Reshaping a minibinder against a bacterial SH3 domain-containing protein

The binder covered a surface made of exposed strands, the loops beside them and one side of a helix, with charged, polar and hydrophobic side chains close together. The target was an SH3 domain-containing protein from Alphaproteobacteria. Every structure and binding effect described here was computed, and none was measured.

Target sequence: MAAPEDNGPRRLEVMTDGLVLYSAPATDADTRTEFPRSAVLSNLGCAAVSGEVWCKVIPLRGGNEGYVQAAYLQPAKGPDGIIPTGTDTSKQRARANDFDATSTISCAQEQGQALGQCRAAIARSGGGDATVFVTFQNGFTRHLFFTHGQFMRANATMSGVGTDTDWQLIGDTYTIRVDDQRYEMPKAFLLGK

Starting binder sequence: QGPVYEFPAPPLFEKLPDRVRRALEEDGEITYVYNAPDGRRYNVKIELKGDWLRFKVYEIPRQ

Predicted structure:
């Protein structure tokens, strides 16, 4: 399978329990970890090595990069049922003010503040990949980044050990905290439904 | 949007901590909260635009 840079799938799904992650594309290489069936991995490209196809991968939320046997992988569908291919351009589109939709979402600028309203604008790239710019009433904008329907991070802050974030998907609503700021965003807005 | 301040990037950019420089390169910006002595609070956005660092300041409404 080609890498996303060559119009390949962005993510790969593990089709067997205990799929070994190797340090090199060989079964005699050191092992790093194992993946369960249905694990979703970022696709870093696949190639034939000694008559067998190997894929370089990294877990969706980070971790050890390494090599797995391609025979145990298939392109992963996102939460919208789409297999996203090619590079995710949603961040670049958002920075160029190229959005697919806008909406009002619940937000709070400070810890303990009651939820109010923010304007959200979204650039979607399929498969649950998106960048959301959320503008508070004072005009300040926070950037929220999503991959595979999961909140990954916000744009950087100068707080402590980097940006402190937390998130949950409760029913059909994302609840996201970025330092002292809070956001509640419908899953339907992320997916475009 | 509040006031905007601009400074030449090369002298300041090279003195920034690595994490801040990477954020400006990767995200195009980095943000922080300034707590003024009078109790007012501000969102501050630092943007890298060409050879300039741009500071945008937004007062956070009091509750």

The binder had 63 residues, so any higher number belongs to the target. Its second helix lay near target K91, R95 and R153, its second strand paired with the backbone of A156 and M158, and its third and fourth strands covered N138 to F140. Each candidate was made from the working design, the best so far, and compared with it.

The first candidate, E29Q/I30F/E59A/I60L, was expected to be a much weaker binder. Binder E29 had hydrogen-bonded to target N155, I30 had rested against A156, T157 and M158, E59 had made a backbone hydrogen bond to N138, and I60 had touched E110. A phenyl ring might have crowded the paired strand, but no reliable bound structure emerged to check this against.

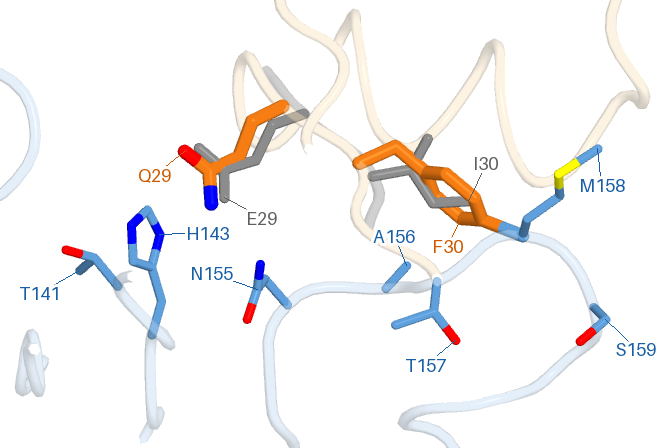
I30F and E29Q near target H143 and N155 to M158, with old side chains gray, new ones orange and target residues blue. These views use one predicted model apiece and draw its polar contacts as dashes; the text counts only contacts that most of the models share.

V20Q/Y32Q/Q63N gave a predicted loss. Binder Q20 gained a hydrogen bond to the backbone of target M158, and Q32 still touched that methionine, but the shorter N63 only grazed Q113. Binder T31 also lost its hydrogen bond to R142. Polar amides may have been poorer company for a methionine than valine and an aromatic ring.

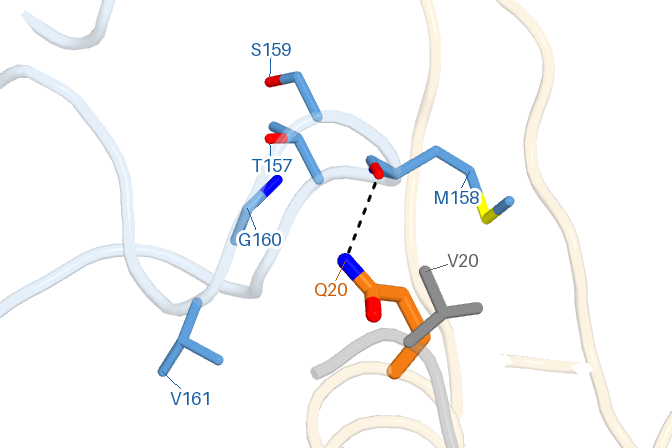
V20Q beside target T157, M158 and S159.

The calculation strongly disfavored G28D/K45L/Y58R. Binder G28 and K45 had only brushed the target, whereas Y58 had lain across N138, G139 and F140. The candidate could not be placed with confidence. Losing a flat ring over that loop was a plausible cause, as was replacing a glycine in the binder's turn.

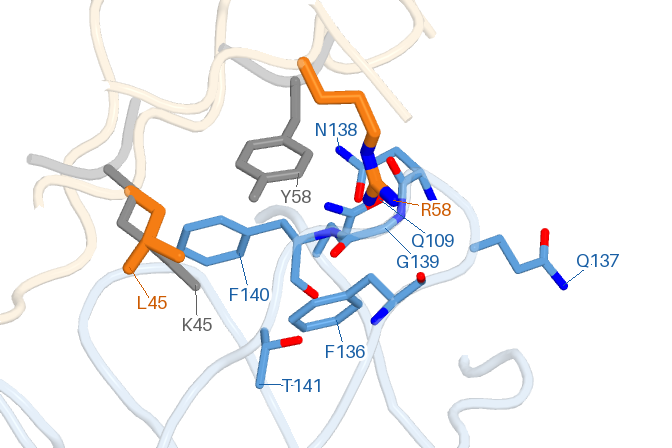
Y58R and K45L, overlaid on the earlier pose, near target N138 to T141.

A23F/N43L/Y58R was predicted to be severely damaging, again without a dependable bound structure. Besides removing the same tyrosine, it put a large ring at binder position 23, near target A156. Leucine also could not supply the side-chain hydrogen bonds that binder N43 had made to Q109 and N138.

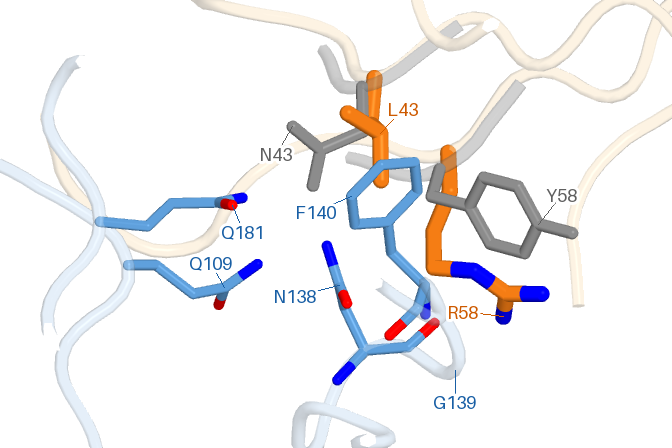
N43L and Y58R, overlaid on the earlier pose, near target Q109, N138 and F140.

R19H/G28F/T31F was expected to hurt. Binder H19 bonded to the backbone of target M158 and G160 in place of T157, and F28 leaned on R95. F31 touched F140 and R142 but gave up threonine's hydrogen bond to R142 and the backbone pairing with A156. Binder E26 also lost its salt bridge to R153, so the added bulk may have displaced existing polar contacts.

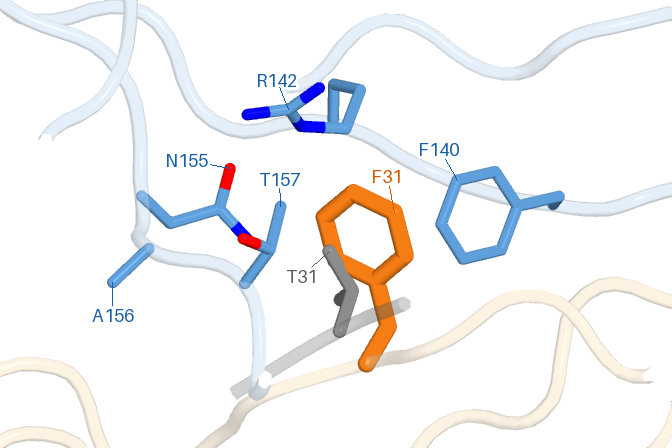
T31F among target F140, R142, A156 and T157.

G2P/R19F/E29T/Y32W was expected to be a stronger binder, and it became the working design. Binder F19 traded arginine's hydrogen bond to the T157 backbone for packing against target T157 and M158, while W32 kept an aromatic ring on M158. T29, a residue well suited to strands, rested on H143 and N155, and P2 made no lasting contact. Methionine packs well against aromatic rings, which may explain the gain, although no change was tested alone.

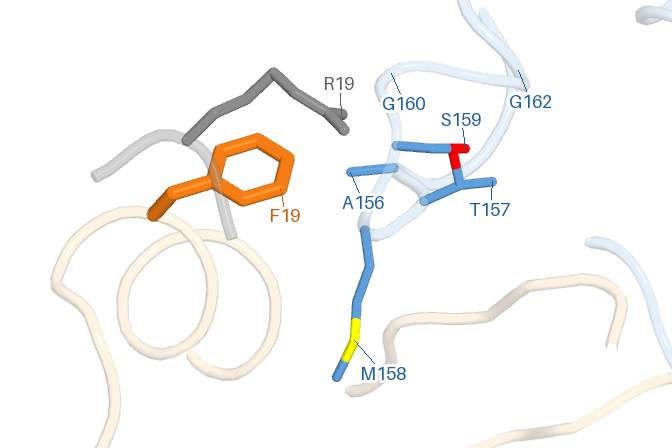
R19F beside target T157 and M158.

A large predicted loss followed from F19L/V20L/E25A/Y58G, which left the binder's placement uncertain. Binder F19 and V20 had both packed against target M158, and E25 had reached R95 through its backbone. Glycine at 58 left no side chain to cover N138 to F140 and probably loosened its own strand.

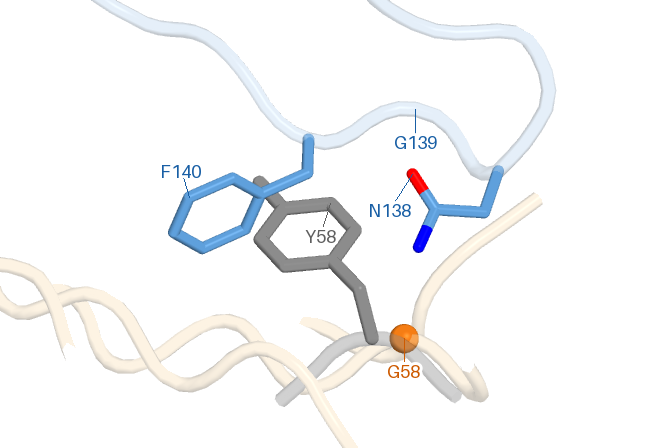
Y58G opposite target N138, G139 and F140.

P10R/F13W/K45M was favored by the calculation and was carried forward. Binder K45 had by then been touching target F140 and hydrogen-bonding to H143 and the T141 backbone. M45 kept only the contact with F140, where a flexible, uncharged chain may have been cheaper to bury. R10 and W13 stayed off the target, so any contribution from them was probably through the binder's first helix.

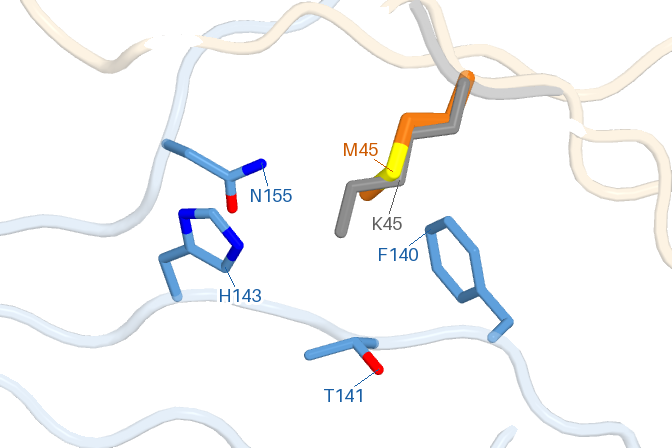
K45M near target F140, T141 and H143.

For D27V/I30L/Y58F, the calculation pointed to a much weaker binder. Binder D27 had formed salt bridges with target K91 and R153 and a hydrogen bond to the A156 backbone, and valine could only pack there. L30 and F58 kept their predecessors' partners, though binder N43 lost its bond to N138. Removing the charge between basic residues was the most visible cost.

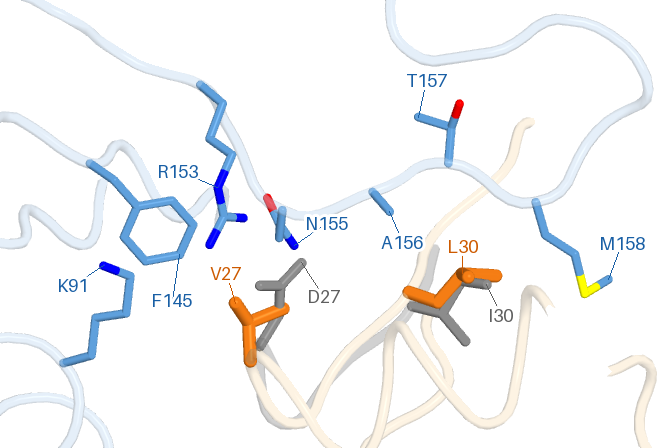
D27V and I30L near target K91, R153 and N155 to M158.

T29E/N43E/Q63R was disfavored, despite several new contacts. The restored binder E29 hydrogen-bonded to target H143 and N155, and R63 packed against Q113. E43 turned to R142 and Q181, abandoning asparagine's bonds to Q109 and N138. The new salt bridge may not have repaid that loss and the cost of pulling a charge out of water.

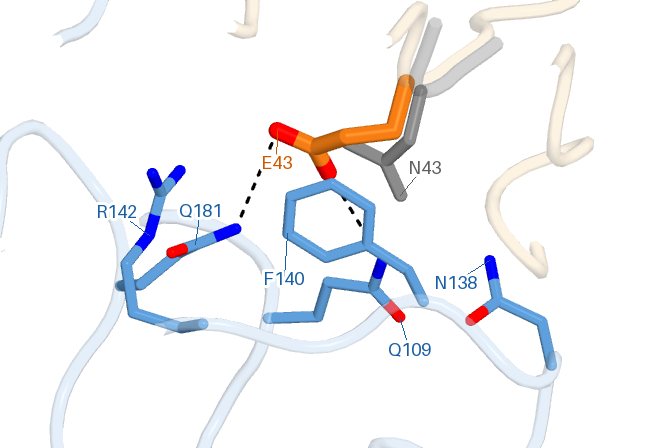
N43E among target Q109, N138, R142 and Q181.

F19L/D27N/I46L was expected to hurt badly. Binder L19 still touched target M158, while L46 lost an already marginal contact with it. N27, nearly the shape of aspartate, hydrogen-bonded to K91 and R153 but had no charge to offer them, and it let go of F145, N155 and A156. This again suggested that the charge mattered, though the missing ring at 19 could also have contributed.

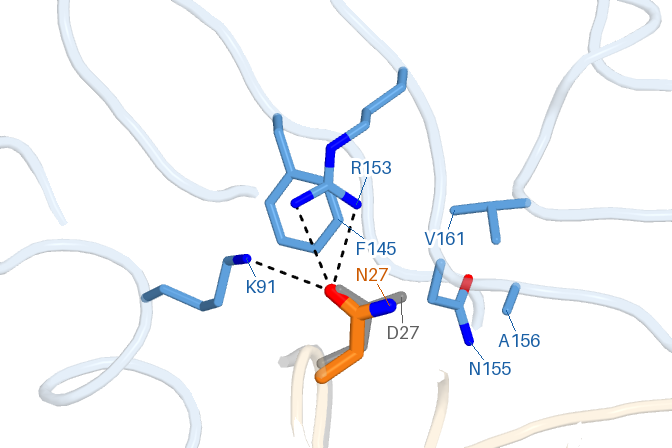
D27N near target K91, R153 and A156.

Q1G/P3I/P11D was predicted to be advantageous and became the working design. None of these binder positions had a lasting contact with the target before or after, so the contacts did not explain the gain. Replacing prolines in the first strand and first helix may have steadied the fold.

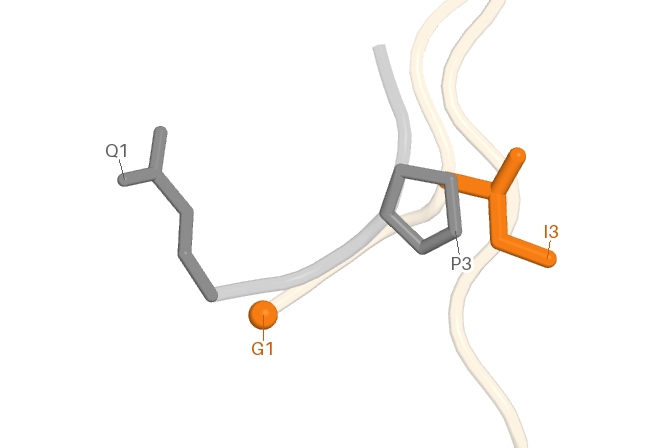
Q1G and P3I, with no target residue close enough to be drawn.

With I30L/L48F/E59D came a large predicted loss. Binder L30 still lay against target A156 to M158, D59 kept the backbone bond to N138, and F48 lost only a glancing contact with R95. So little changed that the contacts gave no clear reason. Leucine and aspartate both favor strands less than the residues they replaced, which might have mattered.

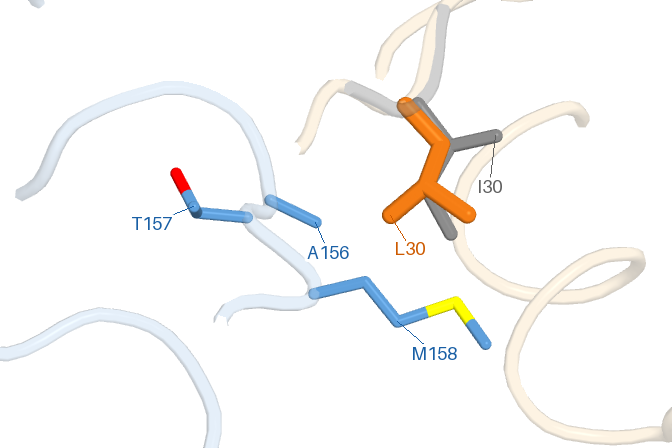
I30L beside target A156, T157 and M158.

R41Y/M45Y/K49W was strongly disfavored by the calculation. Binder Y45 stayed on target F140 and added a hydrogen bond to H143, but Y41 and W49 made no steady contact. The clearest casualty was the salt bridge from binder R41 to target E110, which tyrosine could not replace.

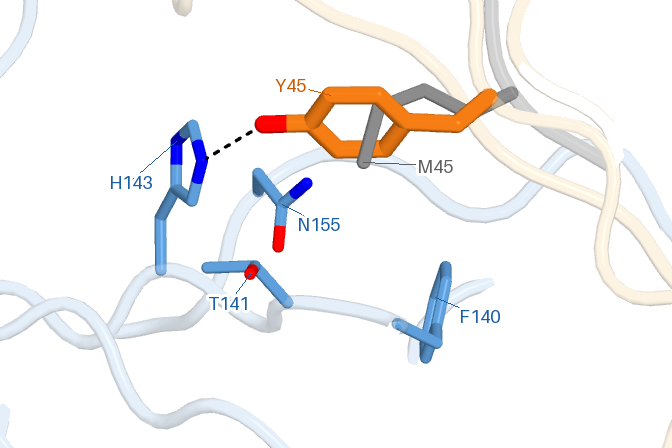
M45Y near target F140, T141 and H143.

D27E/G28V/L48F/I60L was predicted to be highly damaging and yielded no trustworthy bound structure. Glutamate kept the charge that binder D27 had offered target K91 and R153, but on a longer arm, and valine may have strained the turn at G28. Binder L48 had only grazed R95, and I60 had rested on E110. No single change could be blamed.

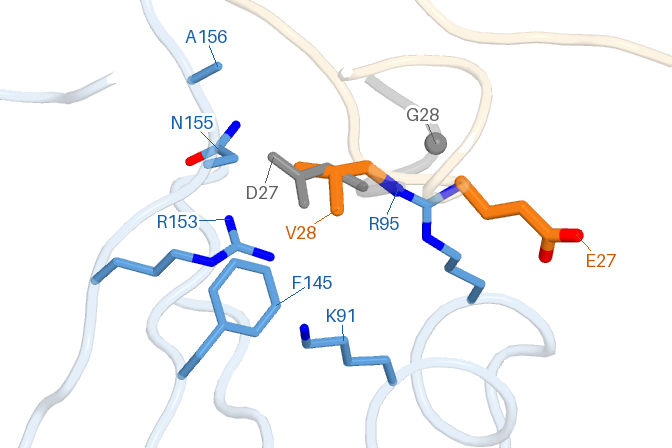
D27E and G28V near target K91, R95 and R153.

The best design overall came from Q1G/P3I/P11D, added to G2P/R19F/E29T/Y32W and P10R/F13W/K45M. It was expected to be a much stronger binder than the starting design, and its interface was modelled with confidence.

Final binder sequence: GPIVYEFPARDLWEKLPDFVRRALEEDGTITWVYNAPDGRRYNVMIELKGDWLRFKVYEIPRQ

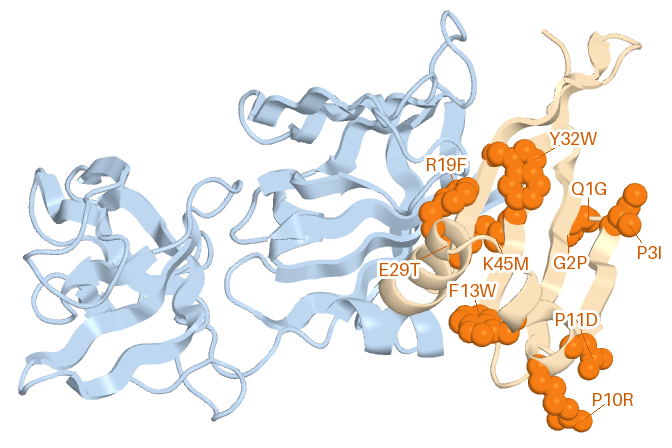
The final complex, with the target pale blue, the binder pale orange and side chains that differ from the start as orange spheres.

Because changes always came in groups, the preferences at single positions remained inferences. The predictions favored a short acid at binder position 27, between target K91 and R153, and an arginine at 41 facing E110. They favored hydrophobic cover for target M158 from binder F19, V20 and W32, along with the branched residues T29, I30 and T31 on the strand that paired with A156 and M158. Around target F140, they favored a neutral amide at binder 43 to reach Q109 and N138, methionine at 45 and tyrosine at 58. The changes to avoid were those found in predicted losses: removing the charge at 27 or 41, replacing G28, I30 or Y58, and adding bulk at 31. Extra hydrogen bonds alone were no guide to a predicted gain.